# Side-chain substitutions in a minibinder against FolE2

The target was GTP cyclohydrolase FolE2 from Planctomycetia.

Target sequence: MHSSTLQSLPDVQSYDDTRNLAIDQVGVTSVPYPIQFVSRQDSGETPQSTTGMFDLFVSLPPTEKGTHMSRFVQLLRDWPQPLDYVGAIELCDQLRDRMDADRADIEIRFPYFVQRAAPVTKELGLLRLDVKLNVSIDRGAAADRRRDLRVTVSGPATSLCPCSKEISDYGAHNQRCQLTASVRFRVETDGVSIDDLFETMEKAASCRVYATLKRSDEKKITENAYENPKFVEDTVRDLALGLKADSRISWFRCESENFESIHQHNAFARIEMQT

Starting binder: GNYDIFLVIEYGNGEHKFADEDDEEFADVFARVKEVFEEQGFDDVDKDALLEIIAEAMDENDIQILYLLVFDEDDNGMLTLEFFKDDDGEVRLN

Here is the predicted structure of the unmutated complex.
């Protein structure tokens, strides 16, 4: 569009491209932007302020040369806070619409903190989770695949190796594990909160991880883990059962990675299921 | 060239801010950063020059982390630079 000054810079990105190849994803990656996050607007949760890391993509038809990348950041600037699950879907659809694209994808990565009280002293500490939201909008897809939201929560827990327990009082030790749950919801306005997802994940492990512990807390944690030994297969099966029991979840992938002290590699298990 | 510049800021007190070139509080920062890119070009920018400008602003405003986002609209380029205060209070480029 010409301005009243009779000078306009050419928009090279809007020129026709003669190679006739559509691009499935073009955009920006690892864009920092401040967010306030809640799982749902009606959750009663206190929003968490953080810096979200955004990957933002749109499709290009075979005749278009490019797209204007700063528009991606400008969309984030215009977006109301706090951001929730539904808001992430709406943001992705707005990206698709403003860029006049058939498809859009957004990935949002951020830390999420949960508060945990130590088991004996009740001292409060913060535990960091890693949360990822994956959203896609595809105008050309069948109606049931036109939009998608996947929520991924990764966080720490402990496991006690059953083999170590059999050796004796001295030989059984807790191992750190990393639990990951990815979920889709039947209805995004009724999606499971990050806090509730992580509680389900913690119940699948031998014991919780705590940020702040005194000696009496450490003793109790060791005793609890000793009474609940788990192979990685046990952990992932118990996590899958916990996720399956929540009728709000329509699909999940759950993973446990157990860190072994004397090997080059870790034990790993995964279950994926539609419900 | 034609550059769009943004700041994503994390203050020492945990507050967050996004600023574009219309922001009056950081107007001097935007002007000085834009001058560096206009003189040196997108691909050849002197990151030490940027560090001097950004470090001063971070000290003056109690900023813990600052992301500098620069888009070269002529060549559709993007640069993200992260500046942070280390444990000793010195600003470093990550």
């Amino acid at each position: 569009m010409h301005s009243s000054t009779l000078q306009s810079l050419p928009d090279v990105q809007s020129y026709d491209d003669t190679r006739n190849l559509a691009i499935d994803q073009v955009g920006v990656t690892s864009v920092p932007y401040p967010i306030q996050f809640v799982s749902r607007q009606d959750s009663g949760e206190t929003p968490q302020s953080t810096t979200g890391m955004f990957d933002l993509f749109v499709s290009l038809p075979p005749t278009e040369k490019g797209t204007h990348m700063s528009r991606f950041v400008q969309l984030l600037r215009d977006w109301p806070q706090p951001l929730d699950y539904v808001g992430a879907i709406e943001l992705c659809d707005q990206l698709r619409d403003r860029m006049d694209a058939d498809r859009a994808d957004i990935e949002i990565r951020f830390p999420y903190f949960v508060q945990r009280a130590a088991p004996v002293t009740k001292e409060l500490g913060l535990l960091r989770l890693d949360v990822k939201l994956n959203v896609s909008i595809d105008r050309g897809a069948a109606a049931d695949r036109r939009r998608d939201l996947r929520v991924t929560v990764s966080g720490p827990a402990t496991s006690l190796c059953p083999c170590s327990k059999e050796i004796s009082d001295y030989g059984a030790h807790n191992q750190r594990c990393q639990l990951t749950a990815s979920v889709r919801f039947r209805v995004e306005t009724d999606g499971v909160s990050i806090d509730d997802l992580f509680e389900t994940m913690e119940k699948a492990a031998s014991c919780r991880v705590y940020a702040t512990l005194k000696r009496s807390d450490e003793k109790k944690i060791t005793e609890n883990a000793y009474e609940n030994p788990k192979f990685v297969e046990d952990t992932v099966r118990d996590l899958a059962l916990g996720l399956k029991a929540d009728s709000r979840i329509s699909w999940f992938r759950c993973e446990s990675e157990n860190f072994e002290s004397i090997h080059q590699h870790n034990a790993f298990a995964r279950i994926e299921m539609q419900t | 060239g034609n550059y769009d510049i943004f700041l994503v800021i994390e203050y020492g007190n945990g507050e967050h801010k996004f600023a574009d070139e219309d922001d009056e509080e950081f107007a001097d920062v935007f002007a000085r950063v834009k001058e560096v890119f206009e003189e040196q070009g997108f691909d050849d920018v002197d990151k030490d020059a940027l560090l001097e400008i950004i470090a001063e602003a971070m000290d003056e405003n109690d900023i813990q982390i600052l992301y500098l986002l620069v888009f070269d609209e002529d060549d559709n380029g993007m640069l993200t630079l992260e500046f942070f205060k280390d444990d000793d209070g010195e600003v470093r480029l990550n």

All structures and outcomes here are computed predictions, and none was tested experimentally.

## Round 1: A57L

The substitution modeled here was A57L, and it appeared to leave binding about the same. Neither alanine nor leucine at this position in the binder's second helix made steady contact with the target, so the added bulk probably had little to act on. The starting design remained the current lead.

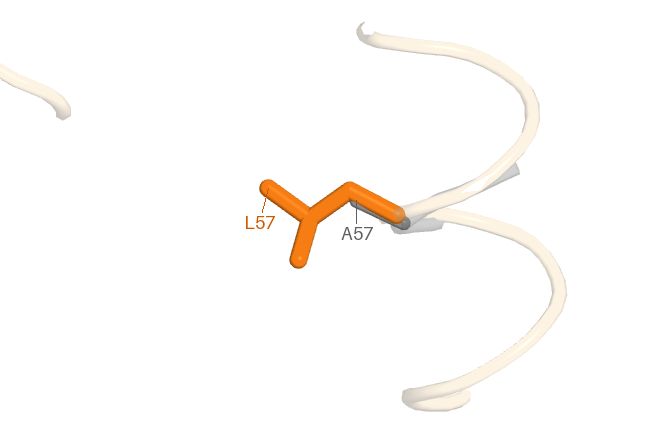
A57L, with no target residue near enough to draw; close-ups show old side chains in gray, new ones in orange and target residues in blue. In every panel, a dashed line is a polar contact in that particular model; the discussion ignores those that don't recur across predictions.

## Round 2: D4Y and T80I

The double mutant D4Y/T80I was predicted to enhance affinity and became the current lead. On the binder's first strand, Tyr4 still rested against target Ser70 but lacked the hydrogen bond Asp4 had made. On the fourth strand, Thr80 had touched target Pro32, whereas Ile80 also reached Val31, which binder Met78 no longer touched. Isoleucine plausibly suited this nonpolar patch, though either substitution could have supplied the gain.

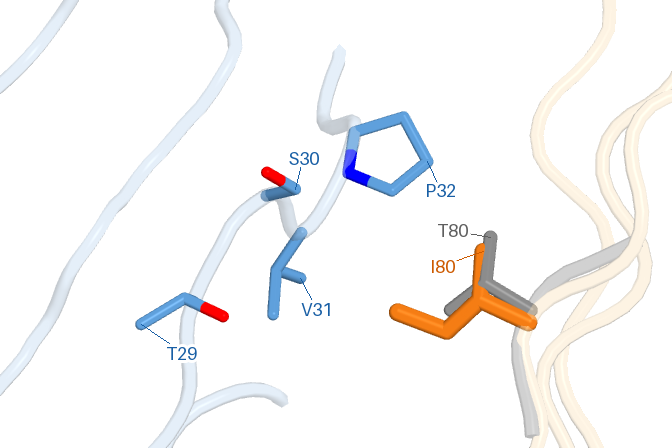
T80I beside target Thr29, Ser30, Val31 and Pro32.

## Round 3: Y67M

After Y67M, the binder showed a large predicted loss in affinity, and the substitution was dropped. Tyr67, on the third strand, had lain against target Pro32. With methionine, the binder could not be placed reliably. Aromatic rings stack well on proline, and a flexible chain may have been a poor replacement.

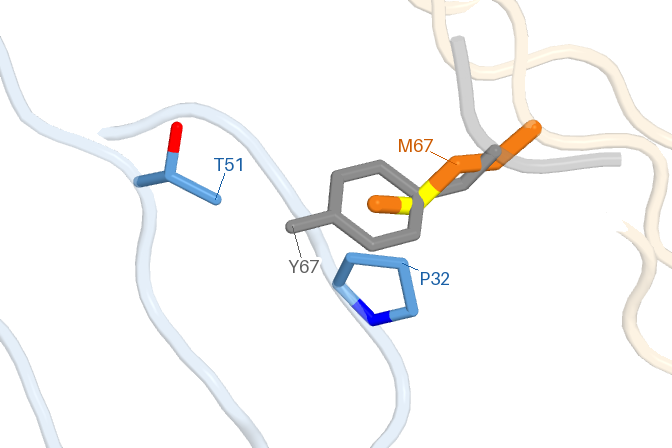
Y67M near target Pro32 and Thr51.

## Round 4: F71Y

Modeling F71Y suggested severely impaired binding, so the current lead stood. Phe71, on the third strand, had nestled against target Met69, Ser70 and Val73, while tyrosine kept only Ser70. Binder Tyr4 and Met78 also lost their contacts with target Ser70 and Val28, respectively. The extra hydroxyl may have fitted badly in this largely greasy spot, and new hydrogen bonds from binder Asn76 to the target backbone did not compensate.

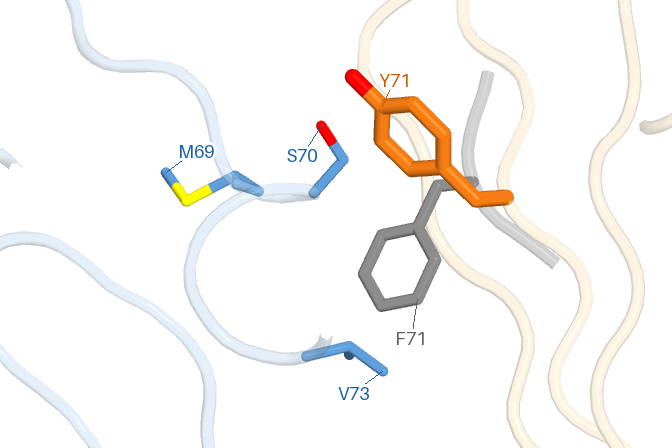
F71Y with target Met69, Ser70 and Val73.

## Round 5: F6Y and E73R

The F6Y/E73R mutant was classed as strongly affinity-reducing in the prediction and was set aside. On the first strand, Tyr6 touched target Val73 just as Phe6 had. The binder's loop residue Glu73 had hydrogen-bonded to target His68 and Ser70, but arginine found no steady partner. Replacing a hydrogen-bond acceptor with a long, positive donor was a plausible cause, although the new hydroxyl on Tyr6 could also have contributed.

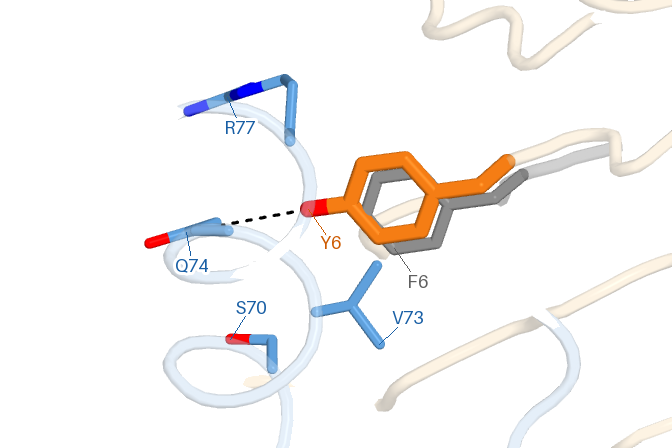
F6Y facing target Ser70, Val73, Gln74 and Arg77.

## Round 6: L69F and E73D

With L69F and E73D, predicted affinity fell far below that of the current lead, which was retained. Binder Leu69, on the third strand, had touched target Pro32, and binder Glu73 had bonded to His68 and Ser70. The variant had no dependable bound arrangement. Phenylalanine might have crowded the interface, or aspartate might have been too short despite keeping the charge.

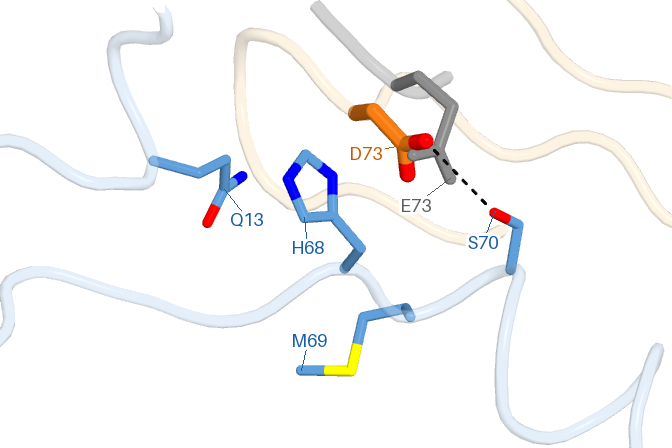
E73D near target Gln13, His68, Met69 and Ser70.

## Round 7: K17P and Y67A

Modeled together, K17P and Y67A appeared to weaken binding drastically, and neither was kept. Binder Lys17 had only grazed target Pro34, while Tyr67 had rested on Pro32. Once again, the binder's placement was uncertain. Losing the ring fitted the methionine result, but proline, which lacks a backbone NH, could also have disrupted the second strand.

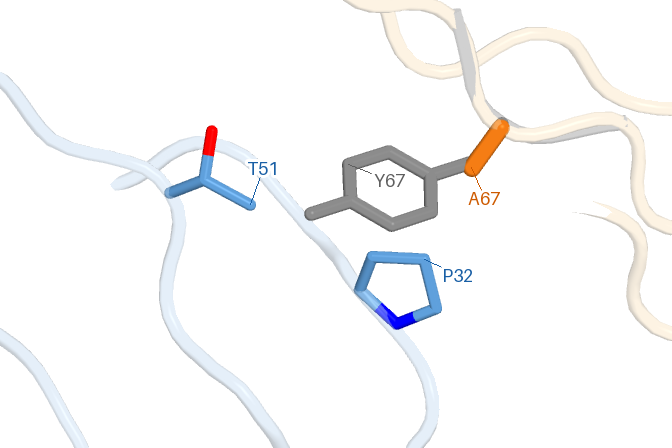
Y67A near target Pro32 and Thr51, with the variant overlaid on the earlier design's pose.

## Round 8: H16L

The H16L mutant ranked as affinity-enhancing in the prediction and became the current lead. His16, on the binder's second strand, had touched target Pro34, Ser49, Thr50 and Thr51. Leucine kept only Pro34 and Thr50, so broader contact did not explain the gain. A nonpolar side chain may have matched the proline ring and threonine methyl group better, without burying histidine's polar nitrogens.

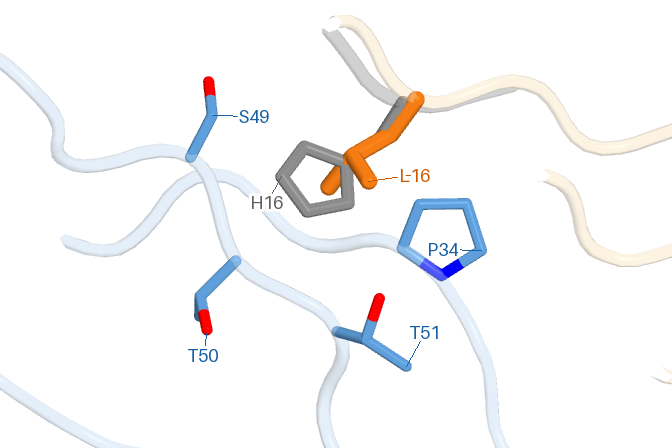
H16L beside target Pro34, Ser49, Thr50 and Thr51.

## Round 9: F6L

After F6L, the binder was expected to lose much of its affinity, so Phe6 stayed. Leucine still touched target Val73, but the surroundings changed. Binder Phe18 lost target Val73, Val8 lost Tyr33, and Glu73 lost its hydrogen bond to His68. Fresh contacts, including binder Tyr4 with target Gln74, did not make up for this. Phenylalanine's particular shape may have helped seat its neighbors.

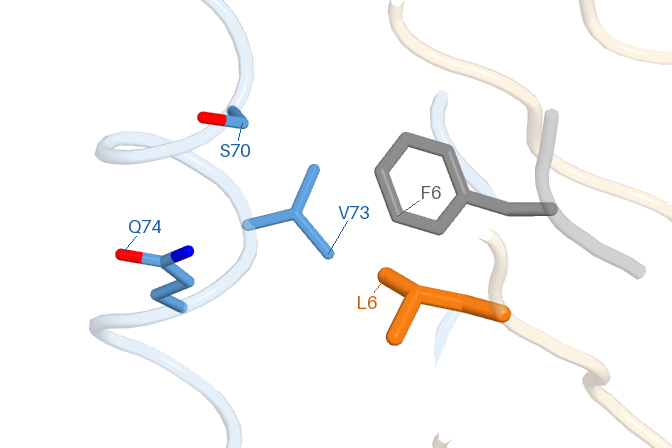
F6L facing target Ser70, Val73 and Gln74.

## Round 10: V8T and I65E

The modeled pair V8T and I65E appeared to impair binding and was not adopted. Val8, on the first strand, had spanned target Pro32, Tyr33 and Pro34. Threonine touched only Pro32, adding a hydrogen bond to its backbone, which may have been a poor trade for nonpolar packing. Binder position 65, on the third strand, had no steady target contact before or after, but its new charge could have mattered indirectly.

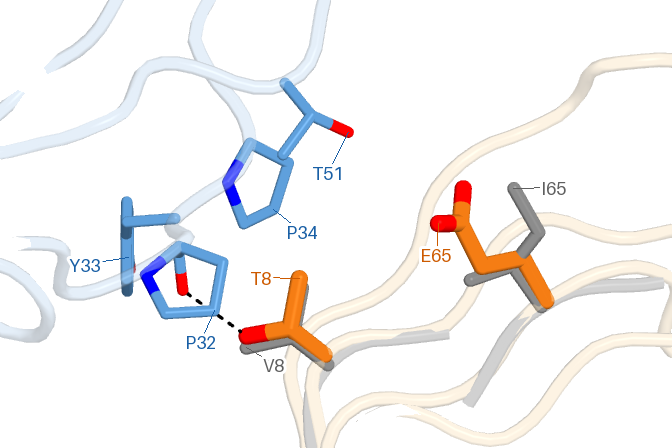
V8T and I65E, with target Pro32, Tyr33, Pro34 and Thr51.

## Round 11: I65E and N76G

The I65E/N76G mutant was predicted to reduce affinity, leaving the current lead in place. Glu65 again made no steady target contact. Asn76, on the binder's fourth strand, had leaned on target Met69, which glycine hardly reached. Binder Val8 also lost target Tyr33, and Leu69 lost Pro32. Glycine's flexibility or a charge replacing hydrophobic Ile65 might have unsettled the sheet.

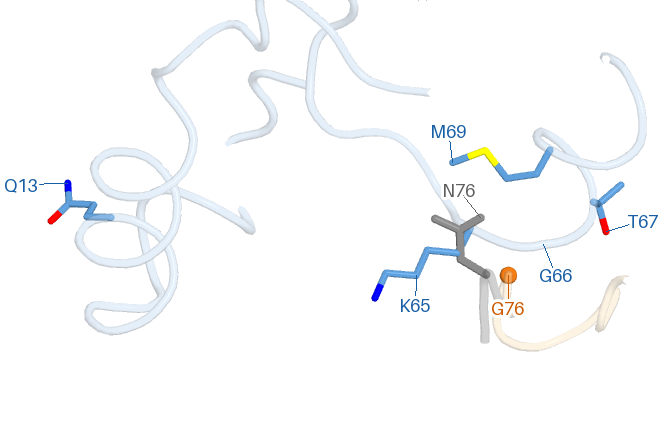
N76G near target Gln13, Lys65, Gly66, Thr67 and Met69.

## Round 12: L69I and N76G

Following L69I and N76G, the binder lost predicted affinity relative to the current lead, and both were discarded. In that lead, binder Leu69 touched target Pro32 and Val73, but isoleucine, which branches closer to the backbone, reached only Pro32. Gly76 merely brushed target Gln13 and Met69, and binder Glu73 lost hydrogen bonds to His68 and the Ser70 backbone. Either substitution could have loosened the fit.

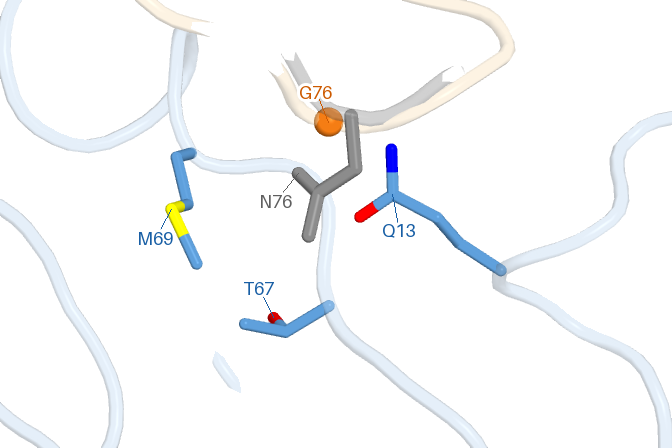
N76G near target Gln13, Thr67 and Met69.

## Round 13: I54L

In the model, I54L appeared to leave binding essentially unaffected, and the current lead was unchanged. This position on the binder's second helix had no lasting target contact with either residue. Exchanging similar hydrophobic side chains there probably disturbed little.

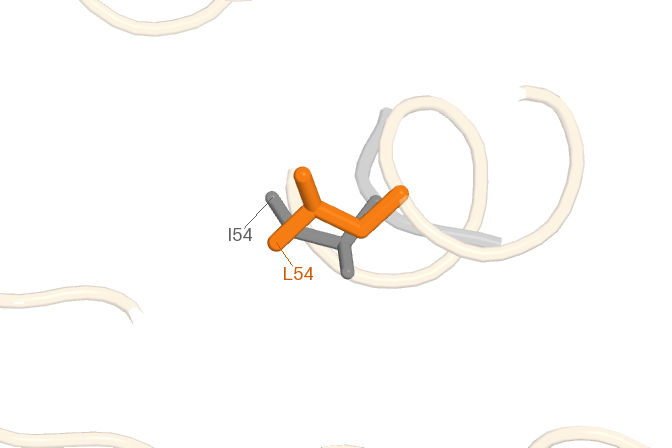
I54L, with no target residue close enough to show.

## Round 14: A19Y and M78Q

The A19Y/M78Q mutant was computed to be affinity-reducing and was not carried forward. Binder position 19, on the second strand, made no steady target contact either way. On the fourth strand, Gln78 touched target Val28 as Met78 had, and binder Phe6 and Phe71 even gained contacts. The contacts therefore did not explain the loss, though a polar amide may have suited valine less well than methionine did.

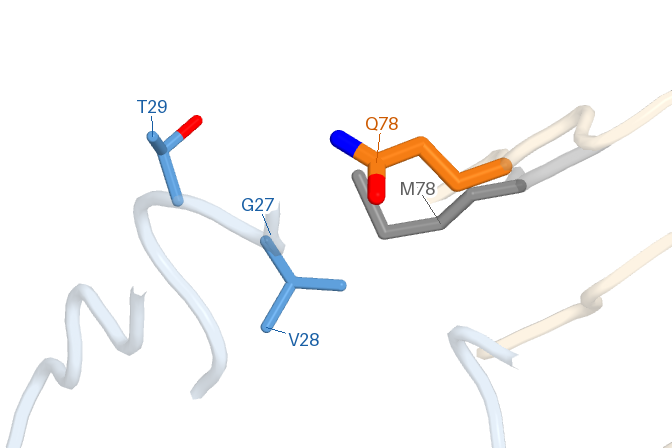
M78Q beside target Gly27, Val28 and Thr29.

## Round 15: L69I and I80V

After L69I and I80V, predicted affinity dropped sharply, and the pair was rejected. Binder Ile69 again missed target Val73, while the shorter Val80 gave up Val31, leaving both on Pro32 alone. Binder Met78 picked up target Val31, but Val8 lost Tyr33. Together, the two conservative changes may have left this patch underfilled.

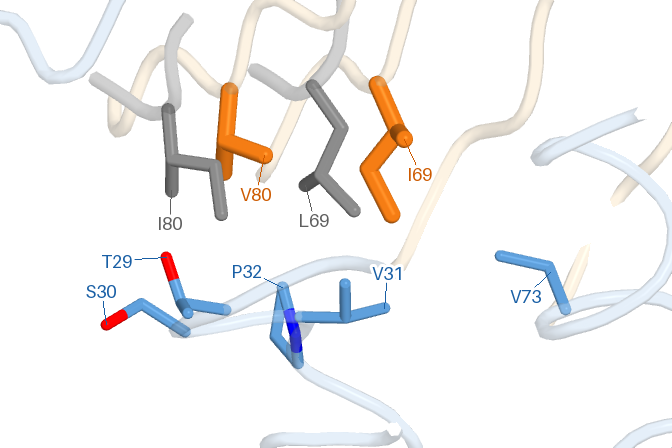
I80V and L69I with target Thr29, Ser30, Val31, Pro32 and Val73.

## What the target wants from a binder

The best design came from round 8 and carried D4Y, H16L and T80I. It ranked far above the start, with a confidently predicted interface.

Final binder: GNYYIFLVIEYGNGELKFADEDDEEFADVFARVKEVFEEQGFDDVDKDALLEIIAEAMDENDIQILYLLVFDEDDNGMLILEFFKDDDGEVRLN

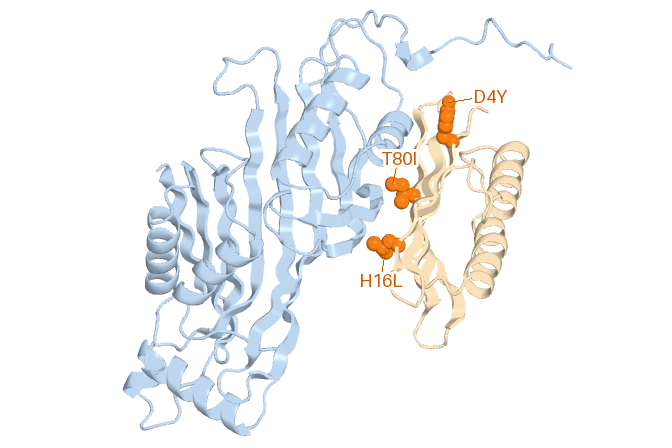
The final complex, with the target in pale blue, the binder in pale orange and side chains differing from the start as orange spheres.

The predictions favored a closely fitted, mostly nonpolar sheet. Binder Val8, Leu16, Tyr67, Leu69 and Ile80 covered the target strand from Val31 to Pro34, with Met78 on nearby Val28. The clearest preferences were an aromatic ring at 67 and leucine over histidine at 16. Against the target helix around Ser70 and Val73, phenylalanine was favored at binder positions 6 and 71, with Tyr4 alongside. Binder Phe18 linked strand and helix, but was never varied.

Acidic binder loops supplied the polar contacts: Glu73 bonded to target His68 and Ser70, and Asp20, also never varied, formed a salt bridge with Arg77. The evidence for keeping Glu73, Val8, Leu69, Asn76, Met78 and Ile80 came only from paired substitutions and was less certain.

Overall, the predictions argued against removing the interface's aromatic rings, shortening its side chains where they just reached the target, or putting polar groups on its greasy patches. Extra hydrogen bonds did not rescue lost packing, and the two substitutions in the binder's second helix made little difference.